Designing an antibody Fv against a bacterial STAS/SEC14 domain-containing protein

An arginine stands on a target helix, with nonpolar side chains beside it and more arginines in the loop just beyond. This largely helical patch of a bacterial STAS/SEC14 domain-containing protein is our site. All structures and binding effects here are model predictions, and experiments might say otherwise.

Target: MYSLEETSYGYRVKLEGHLQRDDAGALLIEVRAVIRPRGAAFAVLMDLRSSRALPAETQDILRAAIVHFKTAGMERNACILDSAIAALQARRLAREAGVAAGTRTIDVSNQPDWERVALDWLVRAIDPDLN

Starting Fv: VH: QVQLQQSGPGLVKPSGTLSLTCAVSGASIGSSDHFSWVRQSPGRGLEWIGGIYSVGFAYYSPSLKSRVTMSVDQPKNQFSLHLTSVTAADTAVYYCARFDFYSLYWGQGTLVTVSS VL: DIQLTQSPSSLSVSVGDRVTITCRASQAINNDLAWYQQKPGKAPKLLLYAADKLESGVPSRFSGSGSGTDFTLTISSLQPEDFATYYCQHSSRGIFFGGGTKVEIK

The two are predicted to dock like this:
């Protein structure tokens, strides 16, 4: 299951449970339908805390959705997750989609103020990795 | 330099299947690449048929969804269109294109005539 | 579903004329509009994207304006190579084209 909503800085995506190929495809189409080239940069919060490990084909479809965000003007994104394995997967997808420089992973298990850290990155470009 | 080269038969019998292939050169088809088929009937404008991501996920125009199938062959650097149960209304020039939100790269076009 | 309505459907004009073509979207699409030129027997060629941004190599006599639902392509001084059909286009769940505007010699 997924959700996509517009925010003041851009968009928020939430993934829950075992995201199947068809669910990832539906998200990809919704991203294409909702996300527009704006001429101005925007940011994306990826809430992955309730997500399970993704199969390779699901990851490939999500990579295509990330490219739509990039092409539309996504400058920064923050991936909110709860394990080192999820962080490695998110970083690999970001690298493969060509958005690694603007992507930060925040593991909530070791960052209790994760929301402030995420918004500082998304809105103000305050890099959590440079602490 | 990216180029798209189309191939496939230009004549199809009514109730048959229209099959076209688009070969990409100058770059490898990547996992995030998106390709579309667009057609243009005589005296009409451009009509989008459907799109496919290189990962094999396809989506189609609602008006054609029941008759259209697309596929990607990543090793061959090709993607294909199949349109079943064709009628004279499907006579058109068919283009493949690499789409993002817009398309800079188009195939050369293939006139497909549906005729007995 | 987005419907794009172009007007006029055709124009008879002379070299040097200022040409204006409009495209109206059935709902707001911000600046998510592209313009294409198509000559007979050729694939469409991208002219403008994001409503008003010129694609590399496109002459500066072409310009675009608009946002939301109403968009305009302008050719400031028509050249002989500009006789063609022009299409507007928007991408969302699918890809939508306007009906086209044929620009013909008077």
């Amino acid at each position: 299951m997924y959700s996509l909503e517009e925010t003041s800085y851009g968009y928020r995506v939430k993934l829950e449970g075992h995201l199947q190929r068809d669910d990832a495809g539906a998200l990809l189409i919704e991203v294409r339908a909702v996300i527009r080239p704006r001429g101005a940069a925007f940011a994306v919060l990826m809430d992955l805390r309730s997500s399970r490990a993704l199969p390779a084909e699901t990851q490939d479809i999500l990579r295509a959705a990330i490219v739509h965000f990039k092409t539309a003007g996504m400058e920064r994104n923050a991936c909110i997750l709860d394990s080192a394995i999820a962080a490695l997967q998110a970083r690999r997808l970001a690298r493969e989609a060509g958005v690694a420089a603007g992507t930060r992973t925040i593991d909530v298990s070791n960052q209790p103020d994760w929301e402030r850290v995420a918004l500082d990155w998304l809105v103000r470009a305050i890099d959590p990795d440079l602490n | 330099q990216v180029q798209l080269q189309q191939s496939g038969p230009g004549l199809v019998k009514p109730s048959g299947t229209l099959s076209l292939t688009c070969a990409v050169s100058g770059a490898s088809i990547g996992s995030s690449d998106h390709f579309s088929w667009v057609r243009q009937s005589p005296g009409r404008g451009l009509e989008w048929i459907g799109g496919i991501y290189s990962v094999g996920f396809a989506y189609y125009s609602p008006s054609l969804k029941s008759r259209v199938t697309m596929s990607v062959d990543q090793p061959k650097n090709q993607f294909s269109l199949h349109l079943t149960s064709v009628t004279a209304a499907d006579t058109a020039v068919y283009y493949c294109a690499r789409f993002d939100f817009y398309s800079l790269y188009w195939g050369q076009g293939t006139l497909v005539t549906v005729s007995s | 579903d987005i419907q794009l309505t172009q007007s006029p459907s055709s124009l008879s004009v002379s070299v040097g004329d200022r040409v204006t073509i409009t495209c109206r979207a059935s709902q707001a699409i911000n600046n998510d509009l592209a313009w294409y030129q198509q000559k007979p027997g050729k694939a469409p060629k991208l002219l403008l994207y994001a409503a008003d941004k010129l694609e590399s190599g496109v002459p500066s006599r072409f310009s675009g304006s608009g946002s939301g639902t109403d968009f305009t392509l302008t050719i400031s001084s028509l050249q002989p190579e500009d006789f063609a059909t022009y299409y507007c286009q928007h991408s969302s769940r699918g890809i939508f084209f306007g009906g086209g505007t044929k620009v013909e010699i008077k």

Binder residues carry HC (heavy chain) or LC (light chain), and unprefixed residues belong to the target. Numbering is sequential along each chain. Each candidate modifies the incumbent, the best design so far, and is judged against it.

What does HC Y59R + D100R do? HC Y59 rests on I29, and the backbone of HC D100 hydrogen-bonds to R32.

Result: Predicted affinity decreases, and the starting design stays. The model cannot place the candidate reliably. Extra positive charge may be unwelcome at an arginine-rich site.

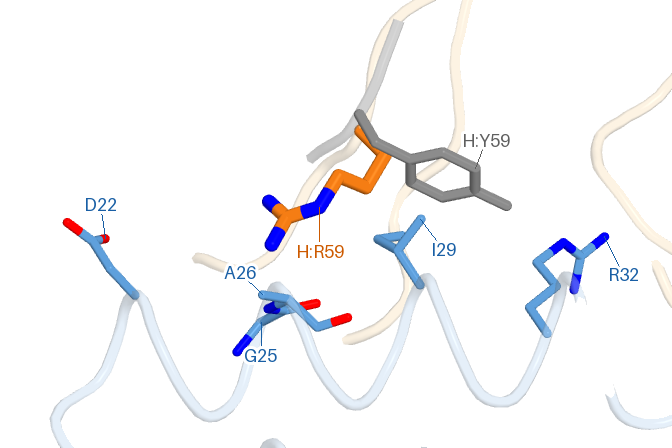
HC Y59R overlaid near I29 and R32, with the old side chain gray, the new one orange and target residues blue. The close-ups each come from a single predicted structure, whose polar contacts are dashed; the text follows the consensus of the predictions, so the two can differ.

How about HC Y53K + Y59F? HC Y53, in CDR-H2, touches L28 and hydrogen-bonds to H68, while HC Y59 covers I29.

Result: Computed binding goes down, so both swaps are dropped. No dependable pose emerges. Lysine may suit the nonpolar L28 poorly, though the lost hydroxyl at HC 59 could also matter.

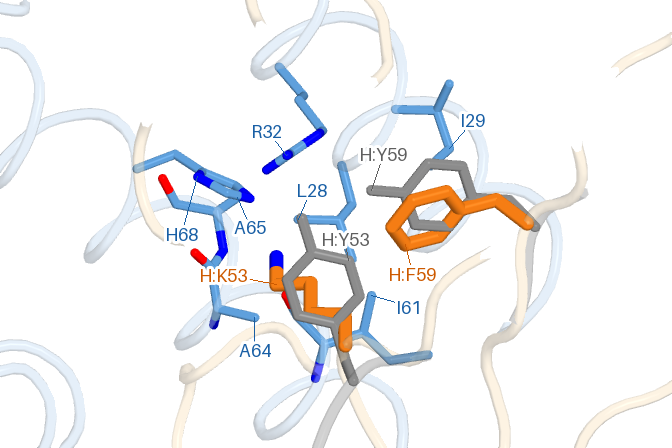
HC Y53K + Y59F overlaid near L28, I29 and H68.

What follows from HC S32A + F99P? HC S32, in CDR-H1, lies against V67, and HC F99, in CDR-H3, only grazes R32.

Result: The modelled interaction gets stronger, making this the incumbent. HC A32 touches A64 as well as V67, while the proline still only grazes R32. A methyl plausibly suits this nonpolar spot, but either swap could be responsible.

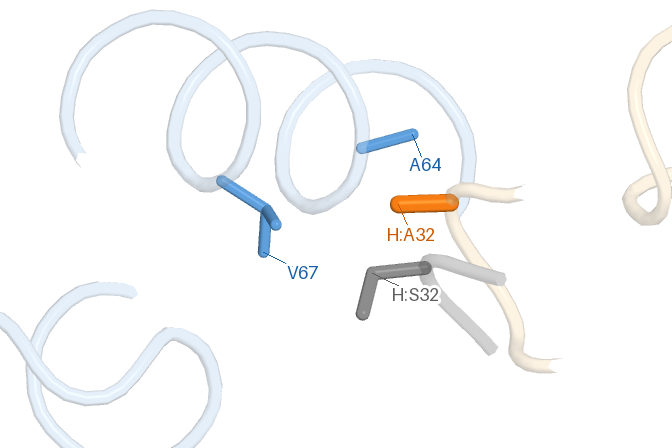
HC S32A beside A64 and V67.

Can a hydroxyl change rings, as in HC Y53F + F57Y? HC Y53 now leans on L28 and R32, and HC F57 on G25 and I29.

Result: Predicted affinity increases greatly, and both swaps are kept. HC F53 adds I29 to its contacts. HC Y57 lies against R21, D22, G25 and I61, hydrogen-bonding to D22, although HC A32 leaves A64. Each ring seems matched to its surroundings, one nonpolar and the other offering a polar partner.

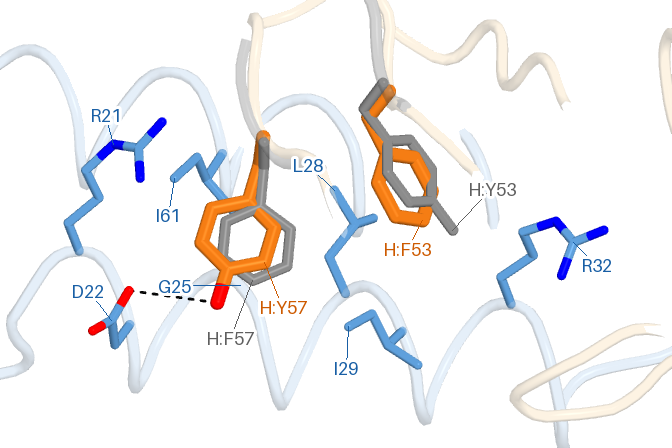
HC Y53F + F57Y among D22, L28, I29 and R32.

Where does HC P99Q + F101G lead? HC P99 brushes R32. HC F101, at the tip of CDR-H3, nestles against R36, P37, H68, T71 and A72, its backbone hydrogen-bonded to R36.

Result: Computed binding goes down steeply, and the incumbent holds. The glutamine merely brushes R32, and the glycine R32 and A33. Despite new contacts elsewhere, HC Y102 loses its hold on R36 and P37, and LC D32 no longer rests on R36. Removing the ring probably loosens this whole end of the interface.

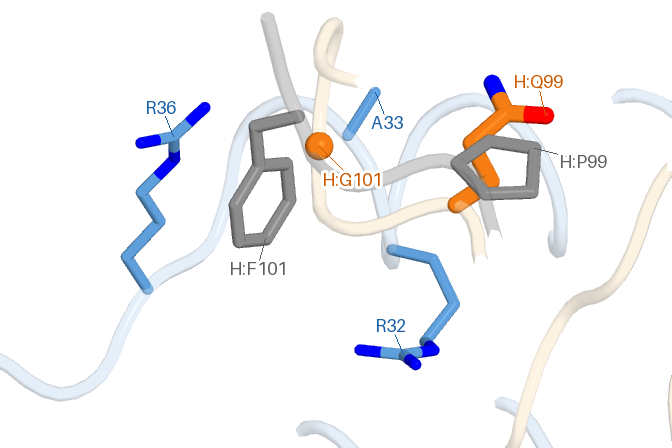
HC P99Q + F101G near R32, A33 and R36, with the old binder overlaid on the new pose.

What about HC H34Y alone? This CDR-H1 histidine presses against R32.

Result: The candidate is far less likely to bind, by the model, and is set aside. Its placement is uncertain, but the larger ring may crowd R32.

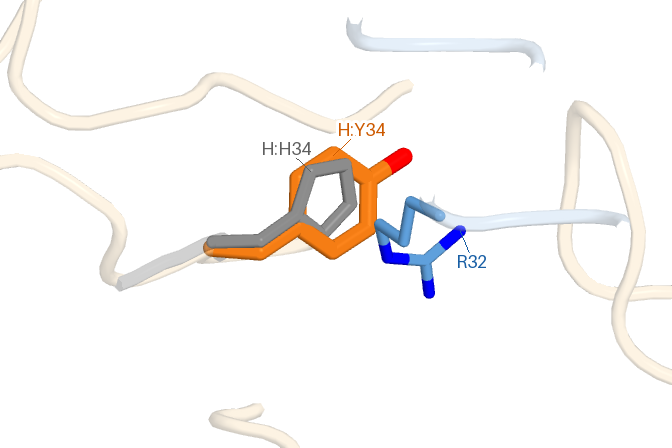
HC H34Y overlaid beside R32.

How does HC G56D + F101V fare? The backbone of HC G56 hydrogen-bonds to R21, and HC F101 fills the space between P37, H68, T71 and A72.

Result: The pair is expected to hurt badly and is discarded. No trustworthy pose appears. Valine may be too short for that space, or CDR-H2 may need glycine's flexibility.

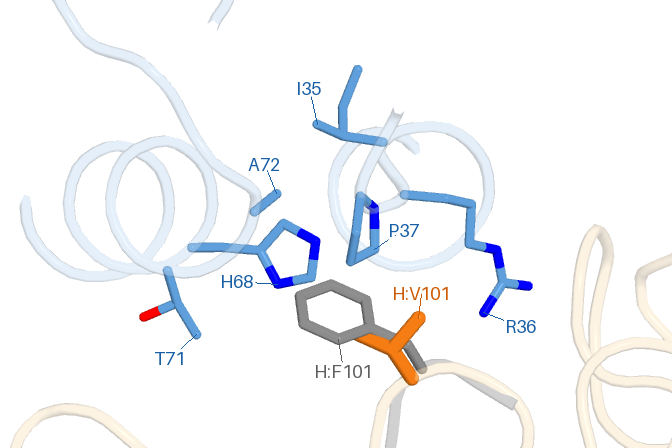
HC F101V overlaid near P37, H68, T71 and A72.

What happens with HC F53L + F101D + Y102W? HC F53 covers L28, I29 and R32, and HC F101 bridges the target's loop and helix. HC Y102 lies along R36 and hydrogen-bonds to the P37 backbone.

Result: The modelled interaction gets much weaker, leaving the incumbent in place. The pose shifts, with the leucine on G25, L28 and I29, the aspartate keeping only the backbone bond to R36, and the tryptophan touching P37 without a hydrogen bond. Contacts from HC A32, LC S91 and LC R93 are also lost. Missing aromatic packing is a likely contributor, though the swaps cannot be separated.

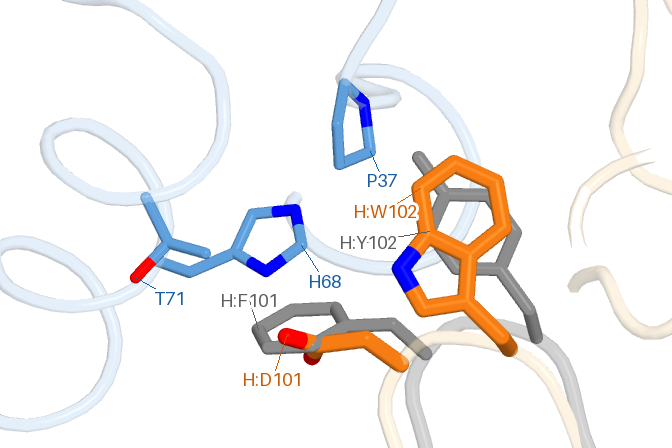
HC F101D + Y102W near P37, H68 and T71, with the old binder overlaid on the new pose.

And HC G56D + F101N with LC S91Y? HC G56 makes a backbone hydrogen bond to R21, LC S91 makes one to R36, and HC F101 sits between P37 and T71.

Result: Predicted affinity decreases sharply, and nothing is carried forward. The model settles on no clear pose. A small polar amide is probably a poor substitute for the ring, though either accompanying swap could contribute.

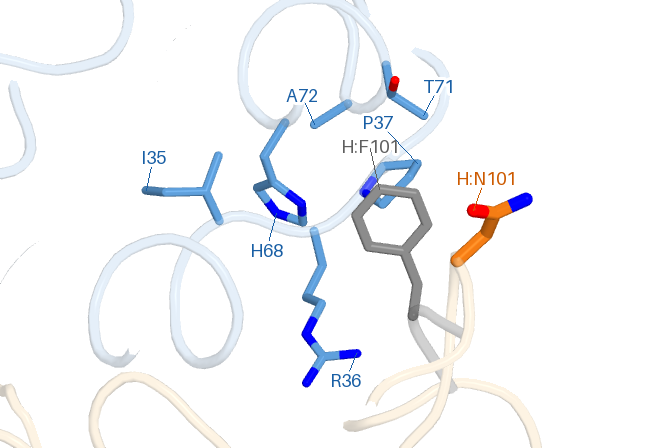
HC F101N near R36, P37, H68 and T71.

What comes of HC Y57R + LC S92T? HC Y57 spans R21, G25 and I61 and hydrogen-bonds to D22. LC S92 scarcely reaches R32 and A33.

Result: Computed binding goes down a long way, so the incumbent remains. The pose is unreliable. Arginine could in principle pair with D22, but it gives up the ring and may be repelled by R21.

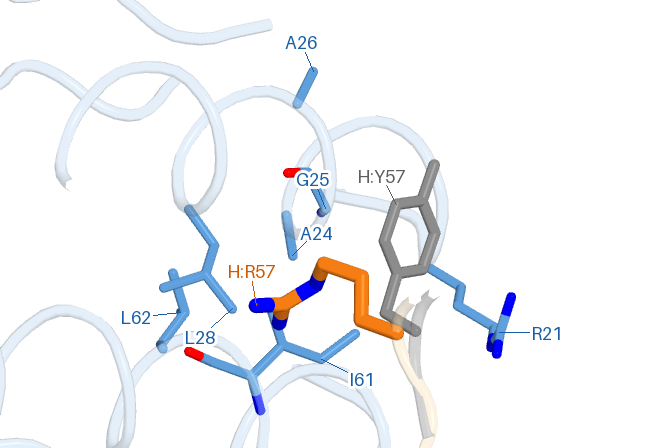
HC Y57R overlaid near R21, G25 and I61.

What is the effect of HC S31I? This CDR-H1 serine makes only glancing contact with A64 and V67.

Result: The swap is expected to help, and it joins the incumbent. Isoleucine settles against R63, A64 and V67, likely burying nonpolar helix surface that serine left uncovered.

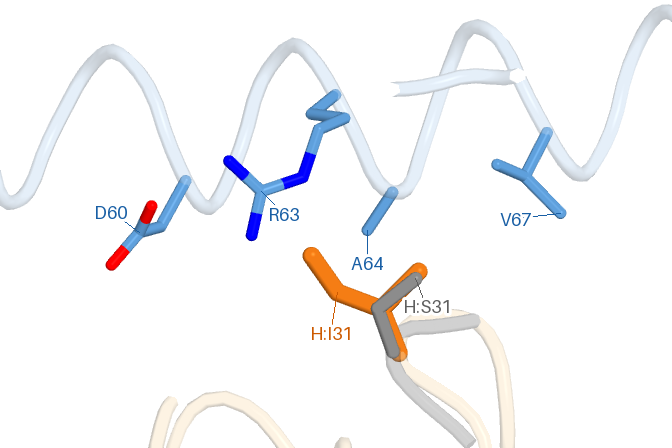
HC S31I beside R63, A64 and V67.

What of HC H34N + P99L with LC R93K? Both heavy-chain residues now touch R32, while LC R93 rests on I29 and forms a salt bridge with E30.

Result: This candidate is more likely to bind, by the model, and takes over. HC N34 and HC L99 still touch R32, and LC K93 contacts I29 and E30 without the salt bridge. HC A32 gains H68 and HC V55 gains A64, while HC G56 loses its bond to R21. These mixed changes do not clearly explain the gain.

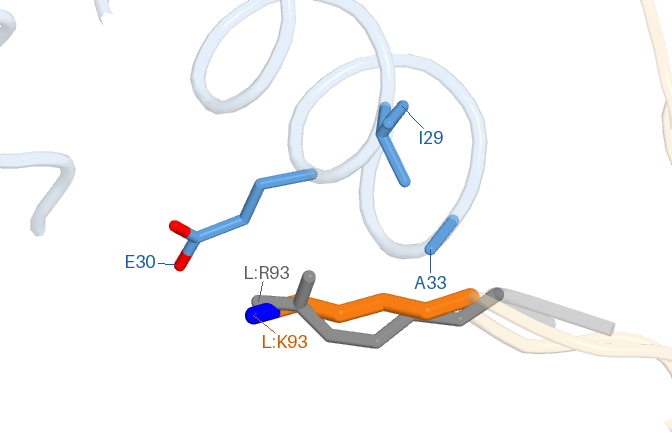
LC R93K near I29, E30 and A33.

What if HC F53Y restores the starting tyrosine? The phenylalanine lies across L28, I29 and R32.

Result: The modelled interaction gets weaker, and phenylalanine stays. Tyrosine retains only L28. HC G56 regains R21 and HC Y102 touches P37, but HC N34 leaves R32, HC V55 leaves A64, and HC Y57 loses its D22 hydrogen bond. The hydroxyl seems to fit poorly here and unsettle its neighbours.

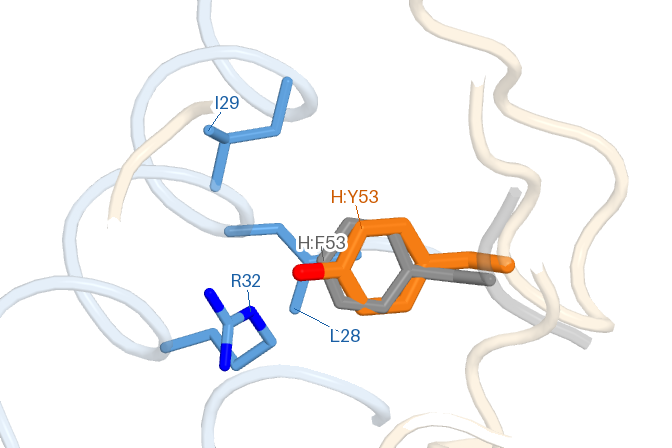
HC F53Y beside L28, I29 and R32.

How does HC Y57R + LC D32N compare? HC Y57 hydrogen-bonds to D22 amid R21, G25, I29 and I61, and LC D32 forms salt bridges with R36 and R38.

Result: Predicted affinity decreases markedly, and the incumbent stands. No credible pose is found. Losing both the ring and a negative charge that complements the loop's arginines probably costs binding, in unknown shares.

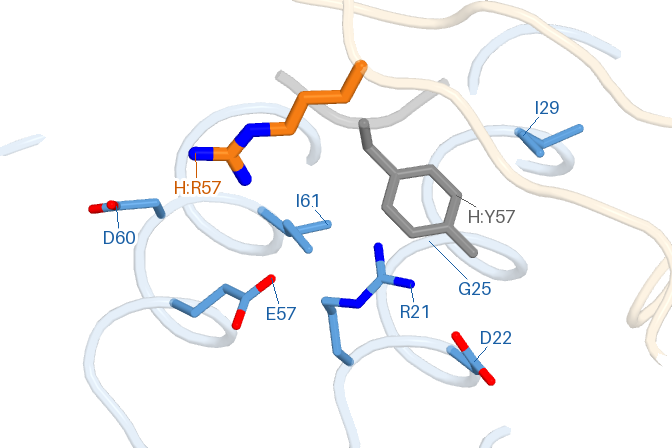
HC Y57R near R21, D22, G25 and I61.

The best design overall carries HC S31I + S32A + H34N + Y53F + F57Y + F99L and LC R93K. Its predicted affinity is far above the start's, and its interface is modelled with confidence.

Final Fv: VH: QVQLQQSGPGLVKPSGTLSLTCAVSGASIGIADNFSWVRQSPGRGLEWIGGIFSVGYAYYSPSLKSRVTMSVDQPKNQFSLHLTSVTAADTAVYYCARLDFYSLYWGQGTLVTVSS VL: DIQLTQSPSSLSVSVGDRVTITCRASQAINNDLAWYQQKPGKAPKLLLYAADKLESGVPSRFSGSGSGTDFTLTISSLQPEDFATYYCQHSSKGIFFGGGTKVEIK

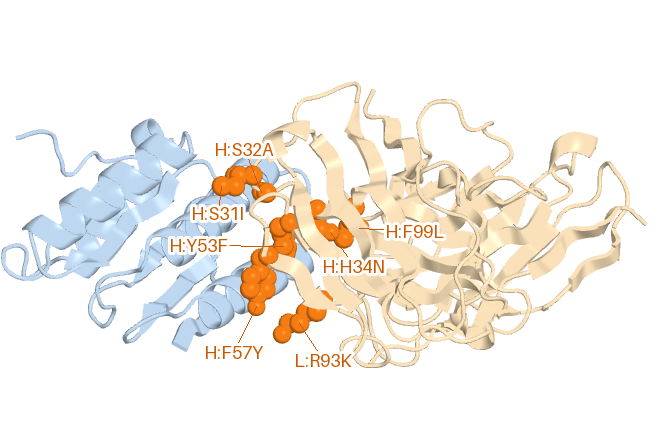
The final complex, with the target pale blue, the binder pale orange and the changed side chains as orange spheres.

So what does this target want? The predictions favor nonpolar side chains at HC 31 and 32 against A64 and V67, phenylalanine at HC 53 over L28, I29 and R32, and tyrosine at HC 57 to reach D22. They favor keeping HC F101 between the loop and helix, HC Y102 along R36, and the acidic LC D32 facing R36 and R38. Beside R32, a compact residue at HC 34 appears to fit.

They disfavor tyrosine at HC 34 or 53, each tested alone. Candidates that shrink HC F101, put aspartate at HC 56, or add positive charge at HC 53, 57, 59 or 100 also lose predicted affinity, though those swaps always come with others, so each one's share is uncertain.